Scientist: The target is recombination protein NinG from Pseudomonas: MSLPSKPRKAKICKNPACTASFVPMRLGQAVCDFACGLAIKDVNQEKARKALADMGRKELRAAKEKVKSRAEYMKDAQTAFNAWVRERDAKLPCISCGRHHQGKYDAGHYRTVGSNPALRFEPLNCHRQCSPCNTHKSGDIVNYRIELVKRIGAELVEWLEGPHEPKRYSIEDLKTITAEYRAKTRELKRAAA

The starting minibinder is: SEELEIKLDTAKTNLESNANIYVRTRKFLRRKLRRLEAAGEGGGPEARRIRRQLRQLRRRYFRIKRRLKARIRRLKRQIRAAQ

The two are predicted to dock like this:
Amino acid sequence: MSLPSKPRKAKICKNPACTASFVPMRLGQAVCDFACGLAIKDVNQEKARKALADMGRKELRAAKEKVKSRAEYMKDAQTAFNAWVRERDAKLPCISCGRHHQGKYDAGHYRTVGSNPALRFEPLNCHRQCSPCNTHKSGDIVNYRIELVKRIGAELVEWLEGPHEPKRYSIEDLKTITAEYRAKTRELKRAAA
Amino acid sequence: SEELEIKLDTAKTNLESNANIYVRTRKFLRRKLRRLEAAGEGGGPEARRIRRQLRQLRRRYFRIKRRLKARIRRLKRQIRAAQ
């Protein structure tokens, strides 16, 4: 294979404890791996904590949001969406094994988010699934699909399986998604009471 | 029965999801088409592909909508018959 469409020069990792030479895999990559990115994030967070201790409540919240990374906003949105999926499906059995479990449930994705970022927050792509099935049955997509067809119909499953446009979520998109699914979860819990 | 009520709720959710997918996808495709038309490319192959996609999207939407509405009516009758 020739180099990626935008080959890049070797750079020195910005983590002062590392300083390894590496070839970036994407534009703007400043560290050689995730662990180094986390290490320099921790240093920046310590400086932010000190500054925040000197601020009032409103200013404190605003400053905390400025140090939050896009990845942290993604995690918030994913958590809110997954909680809504579990609440939506609370009376349904595990989508793959068909059993009602007393144990932990996940929001299992039919099409993987890595291959299909546009489907990350798609309600039809995510259903309540017991943790063993989600963890140990990653290749058991057949049972997932059989039940999914029963729940949403073959045409919508085929839509999920088709091509989807690439999707990058802005921080504003993620804040909107987080607020939306937190509100939807509250509505479902209120209606159930 | 509780099984029938769950199936009814699922069908209603699917009806809503089908509509949301249609509205989002149509809006995206119409925006792309408007950009091509503004650029003088409204008669080109990409614009023709988008118009075809819009027609296919509409046909799929109404087919699924009709099927789901029929399923909802059937489930409601089954629930009444079981009472």
């Amino acid at each position: 294979m020739s180099l990626p469409s935008k080959p890049r020069k070797a750079k020195i990792c910005k983590n002062p404890a590392c300083t390894a030479s590496f070839v970036p895999m994407r534009l703007g990559q400043a560290v050689c791996d995730f662990a180094c990115g986390l290490a320099i994030k921790d240093v920046n967070q310590e400086k932010a904590r000190k500054a925040l201790a000197d601020m009032g409540r409103k200013e404190l919240r605003a400053a905390k949001e400025k140090v939050k990374s896009r990845a942290e906003y993604m995690k918030d949105a994913q958590t809110a969406f997954n909680a809504w999926v579990r609440e939506r499906d609370a009376k349904l059995p595990c989508i793959s094994c068909g059993r009602h479990h007393q144990g932990k449930y996940d929001a299992g994705h039919y099409r993987t988010v890595g291959s299909n970022p546009a489907l990350r927050f798609e309600p039809l792509n995510c259903h309540r699934q017991c943790s063993p099935c989600n963890t140990h049955k990653s290749g058991d997509i057949v049972n997932y699909r059989i039940e999914l067809v029963k729940r949403i119909g073959a045409e919508l499953v085929e839509w999920l399986e088709g091509p989807h446009e690439p999707k990058r979520y802005s921080i504003e998109d993620l804040k909107t998604i987080t607020a939306e699914y937190r509100a939807k979860t509250r509505e479902l819990k209120r209606a159930a009471a | 029965s509780e099984e029938l009520e769950i199936k009814l709720d699922t069908a209603k959710t699917n009806l809503e999801s089908n509509a949301n997918i249609y509205v989002r996808t149509r809006k995206f495709l119409r925006r792309k088409l408007r950009r091509l038309e503004a650029a003088g490319e409204g008669g080109g192959p990409e614009a023709r592909r988008i118009r075809r996609q819009l027609r296919q999207l509409r046909r799929r939407y109404f087919r699924i909508k009709r099927r789901l509405k029929a399923r909802i009516r059937r489930l409601k009758r089954q629930i009444r018959a079981a009472q």

All structures and binding outcomes here are computed, not measured.

Would a mutant with isoleucine in place of the binder's Asp9 improve on this starting template?

Colleague: No, it is a predicted setback. Asp9, in the binder's first helix, has no stable partner, and isoleucine only grazes the target's Arg88. The binder's Glu2 and Glu16 gain salt bridges to the target's Lys91 and Lys184, so the contacts don't explain the decline. Asp9 stays.

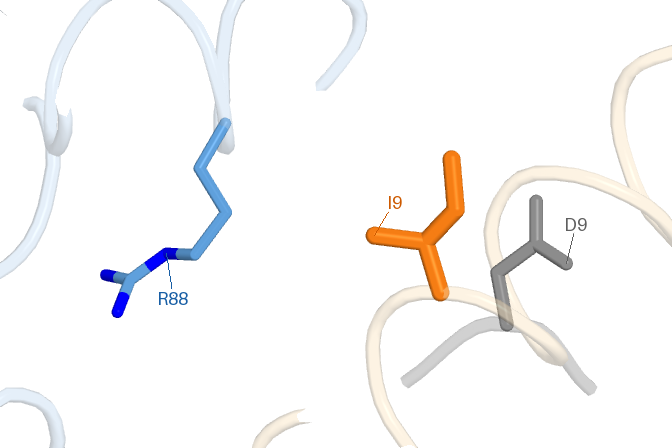
Isoleucine in place of Asp9 near the target's Arg88, with the old side chain gray, the new one orange and the target blue. The close-ups each come from a single predicted structure, whose polar contacts are dashed; the discussion ignores those that don't recur across predictions.

Scientist: Does alanine in place of Asn14 leave binding unchanged?

Colleague: No, predicted binding falls sharply. From the first helix, Asn14 hydrogen-bonds to the backbone of the target's Arg151 and rests against its Ile152. Alanine's methyl group cannot make that bond, which may matter here, but the mutant has no reliable modelled placement to inspect. The template keeps Asn14.

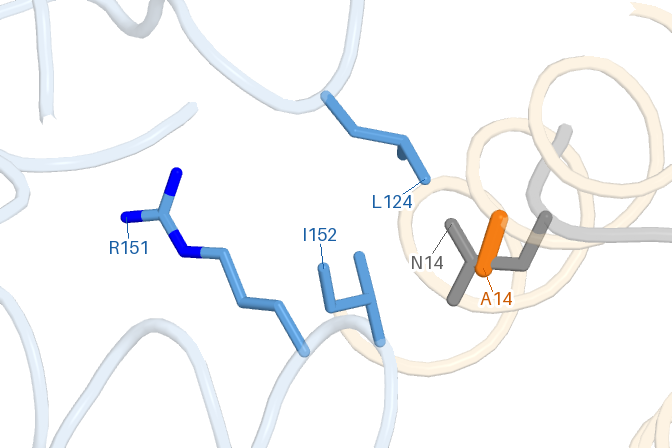
Alanine in place of Asn14, with the target's Leu124, Arg151 and Ile152.

Scientist: Is methionine in place of Thr10 an improvement or a regression?

Colleague: A predicted improvement. Thr10, in the first helix, lies against the target's Arg151. Methionine keeps that contact and also reaches the target's Leu92, probably because its long, flexible, nonpolar side chain spans a gap that threonine cannot. This mutant becomes the template.

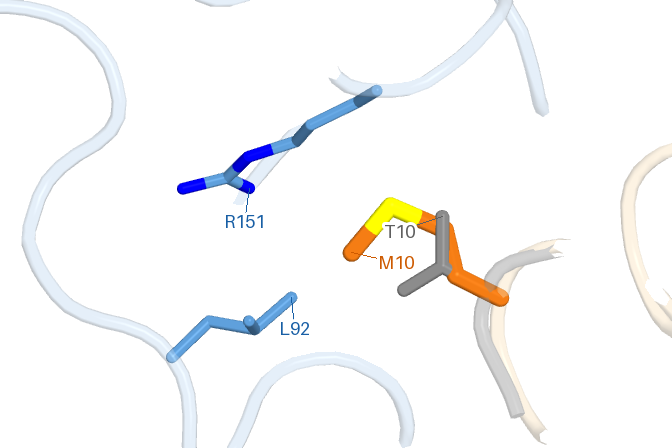
Methionine in place of Thr10, with the target's Leu92 and Arg151.

Scientist: With Met10 present, is isoleucine in place of Asp9 bad news for binding?

Colleague: Yes, predicted binding suffers badly. Neither side chain at position 9 holds a lasting contact with the target. Elsewhere, the binder's Met10 loses the target's Leu92, and the binder's Arg60 loses the target's Trp159, so the harm may be indirect. The template is unchanged.

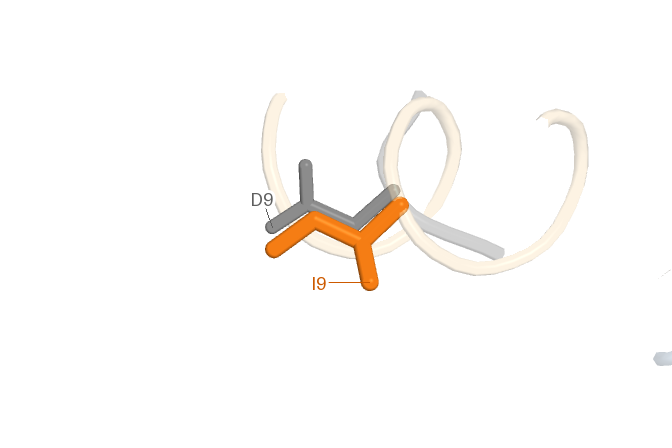
Isoleucine in place of Asp9, with no target residue close enough to draw.

Scientist: On this template, does alanine in place of Asn14 sacrifice binding strength?

Colleague: Yes, a great deal of predicted strength is lost. The hydrogen bond to the target's Arg151 and the packing against its Ile152 give way to faint contact with its Leu124 and Leu156. The binder's Met10 also parts from the target's Leu92. Alanine seems to offer too little in return here, so Asn14 stays.

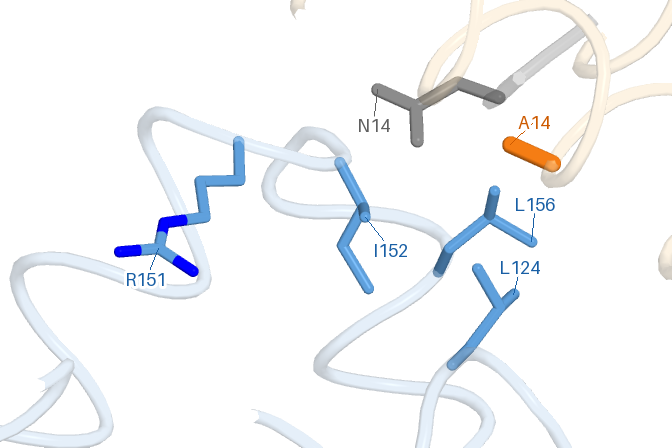
Alanine in place of Asn14, with the target's Leu124, Arg151, Ile152 and Leu156.

Scientist: How would glycine in place of Ile6 affect complex formation?

Colleague: Complex formation is predicted to be favoured. Ile6, in the first helix, leans on the target's Lys91 and Leu92, which glycine hardly reaches. However, the binder's Met10 now meets the target's His127, and the binder's Thr13 meets the target's Trp84 and Arg88. Glycine usually costs helix stability, but removing bulk may let this helix settle closer. Gly6 joins the template.

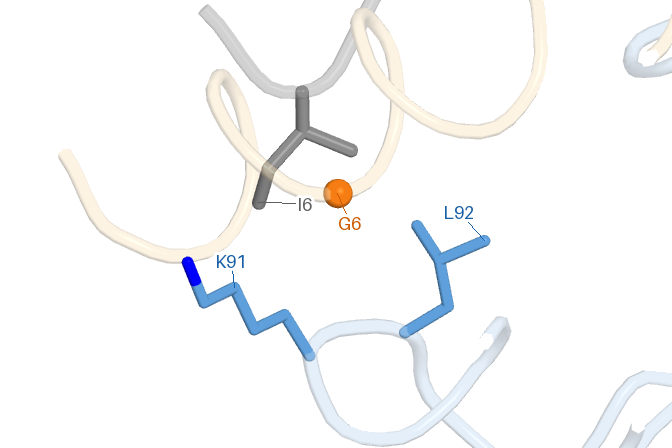
Glycine in place of Ile6, beside the target's Lys91 and Leu92.

Scientist: Would glutamine in place of Glu16 improve the template?

Colleague: No, it is predicted to be a lateral change. Glu16, in the first helix, forms a salt bridge with the target's Lys184, while neutral glutamine finds no regular partner. The bridge apparently adds little, as is common when water competes for the charges. Glu16 is retained.

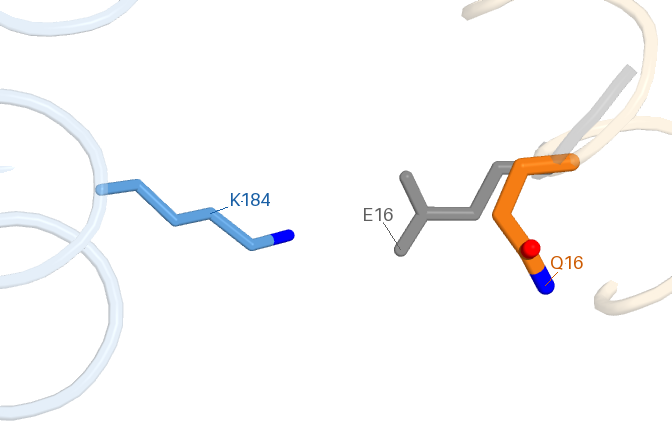
Glutamine in place of Glu16, near the target's Lys184.

Scientist: Does tryptophan in place of Met10 leave binding unchanged?

Colleague: No, predicted binding drops steeply. Met10 now nestles among the target's Arg88, Leu92, His127 and Arg151. A large, rigid indole ring may not fit where a flexible chain does, though the mutant's position on the target is too uncertain to tell. Met10 stays.

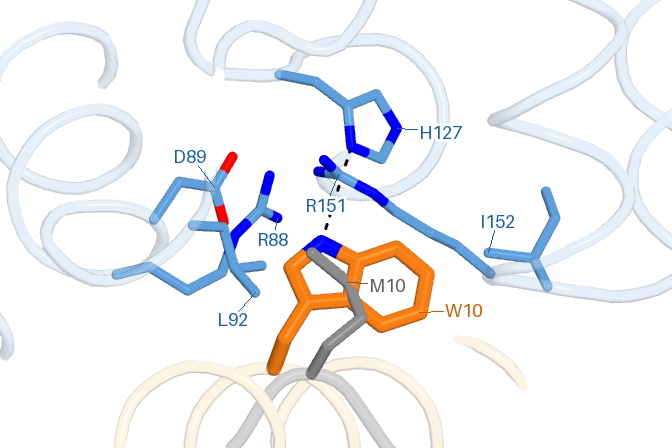
Tryptophan in place of Met10, among the target's Arg88, Asp89, Leu92, His127, Arg151 and Ile152.

Scientist: Is aspartate in place of Met10 an improvement or a regression?

Colleague: A large predicted regression. Methionine's packing disappears, and the short aspartate brings a negative charge close to the target's Asp89. Charge repulsion and the loss of nonpolar contact probably both contribute. The template keeps methionine.

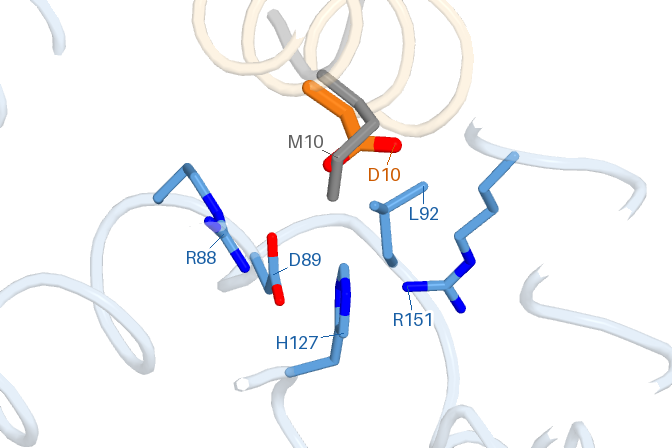
Aspartate in place of Met10, among the target's Arg88, Asp89, Leu92, His127 and Arg151.

Scientist: With Gly6 and Met10 present, is alanine in place of Asn14 bad news?

Colleague: No, good news: predicted binding rises. Alanine gives up the hydrogen bond to the target's Arg151 but keeps contact with its Ile152, which the binder's Met10 now reaches too. The binder's Glu3 meets the target's Pro93, and the binder's Arg60 hydrogen-bonds to the backbone of the target's Glu155, although the binder's Thr13 leaves the target's Trp84.

Only Gly6 distinguishes this template from the last one on which alanine fares badly. Perhaps a helix seated differently benefits from a smaller residue at position 14. Ala14 is carried forward.

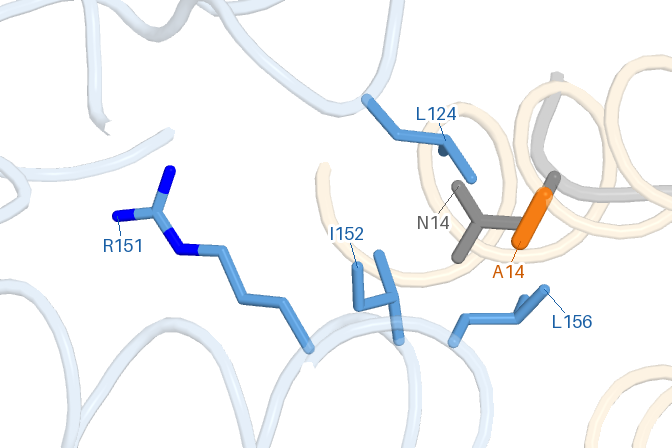
Alanine in place of Asn14, with the target's Leu124, Arg151, Ile152 and Leu156.

Scientist: Alongside Ala14, does tryptophan in place of Met10 sacrifice binding strength?

Colleague: Yes, the predicted loss is large. Tryptophan retains methionine's partners, adds the target's Leu124 and hydrogen-bonds to its Asp89. Yet the binder's Glu3 loses the target's Pro93, and the binder's Arg60 loses its bond to the target's Glu155. The ring may gain local contacts at the expense of the overall fit. Met10 remains.

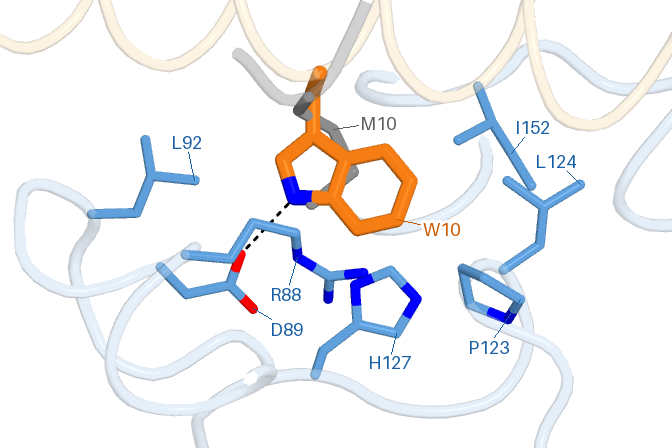
Tryptophan in place of Met10, among the target's Arg88, Asp89, Leu92, Pro123, Leu124, His127 and Ile152.

Scientist: How would asparagine in place of Gly6 affect complex formation?

Colleague: Complex formation is predicted to be strongly disfavoured. Asparagine presses on the target's Lys91 and Leu92, which glycine only skims. Meanwhile, the binder's Glu3 and Met10 lose the target's Pro93 and Leu92, respectively, and the binder's Glu5 loses a salt bridge to the target's Lys91. Like isoleucine, asparagine may prop the helix away. Gly6 stays.

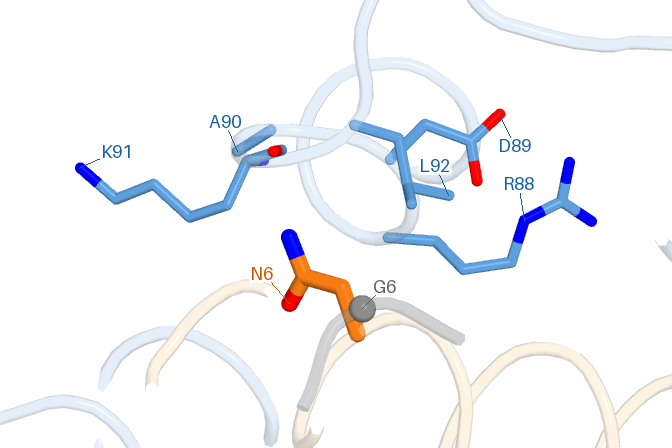
Asparagine in place of Gly6, beside the target's Arg88, Asp89, Ala90, Lys91 and Leu92.

Scientist: Would glutamine in place of Glu2 give a better binder?

Colleague: No, predicted binding is about the same. Glu2, at the start of the first helix, rests against the target's Lys91, and glutamine touches it more lightly. Neither the charge nor the closer contact seems important here. The template keeps Glu2.

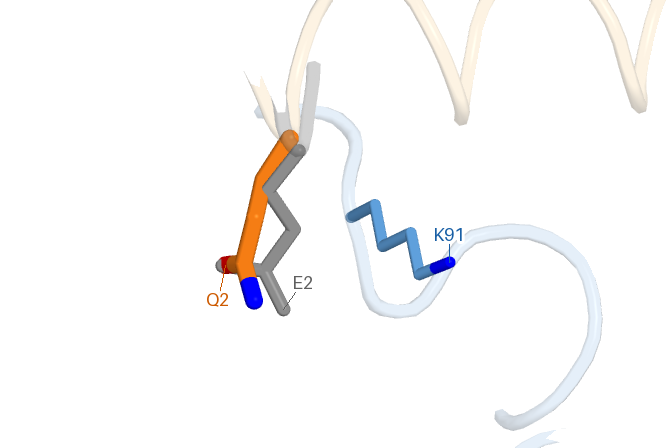
Glutamine in place of Glu2, near the target's Lys91.

Scientist: With Gly6, Met10 and Ala14 together, does isoleucine in place of Asp9 leave binding unchanged?

Colleague: No, predicted binding goes up. Aspartate has no consistent partner, isoleucine just brushes the target's Arg88, and the binder's Glu3 loses the target's Pro93, so the contacts offer no clear explanation. Since the same substitution hurts on earlier templates, its value appears to depend on the surrounding binder residues. Ile9 enters the template.

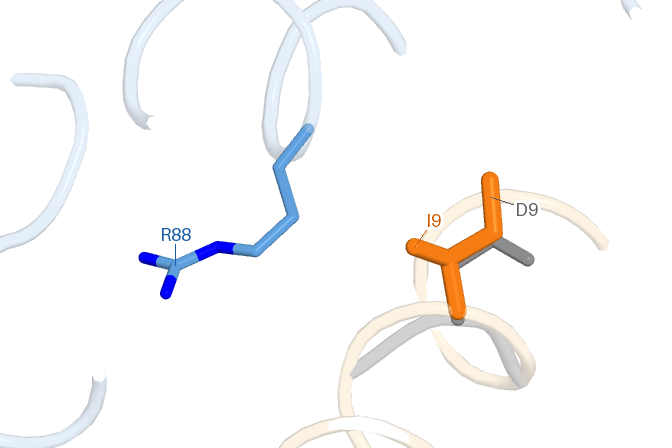
Isoleucine in place of Asp9, near the target's Arg88.

Scientist: Is leucine in place of Ile21 an improvement or a regression?

Colleague: A predicted regression. Ile21, further along the first helix, sits against the target's Trp159. Leucine keeps that contact and adds the target's Glu122. Its different branching may crowd that glutamate, the salt-bridge partner of the binder's Arg24, though no lost contact confirms this. Ile21 stays.

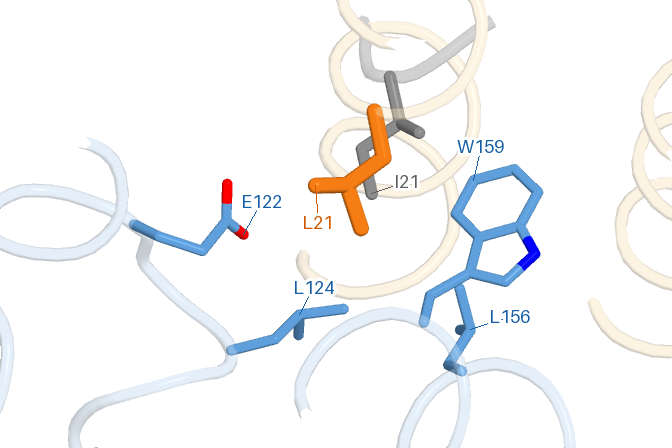
Leucine in place of Ile21, with the target's Glu122, Leu124, Leu156 and Trp159.

Scientist: Which design is best overall?

Colleague: The one combining Gly6, Ile9, Met10 and Ala14. It is predicted to bind far better than the start, with a confidently modelled interface. Its sequence is: SEELEGKLIMAKTALESNANIYVRTRKFLRRKLRRLEAAGEGGGPEARRIRRQLRQLRRRYFRIKRRLKARIRRLKRQIRAAQ

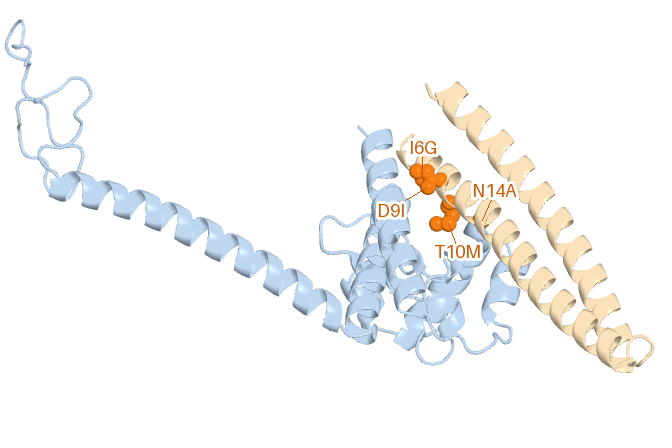
The whole final complex, with the target pale blue, the binder pale orange and side chains that differ from the start as orange spheres.

Scientist: What does this target want from a binder?

Colleague: The predictions favour a flexible, nonpolar side chain at binder position 10, where methionine fits among the target's Arg88, Leu92, His127, Arg151 and Ile152. They favour small residues on either side: glycine at 6 and, once that is present, alanine at 14. Isoleucine at 9 helps only on the template carrying all three.

Further along, the modelled interface uses nonpolar binder residues: Ile21 against the target's Trp159, Phe28 against its Glu165, and Ile64 against its Glu155 and Leu156. Hydrogen-bond donors and positive charges meet the target's acidic residues, with its Glu122 engaging the binder's Ser17 and Arg24, and its Glu155 engaging Arg60, Arg63 and Arg67 on the binder's second helix. Of these positions only 21 is varied, so the value of the others is inferred from contacts. The binder's charges at 2 and 16 each appear dispensable.

The predictions argue against tryptophan or aspartate at 10, isoleucine or asparagine at 6, and leucine at 21. They seem to favour side chains that let the whole helix sit well, even when another choice makes more contacts of its own.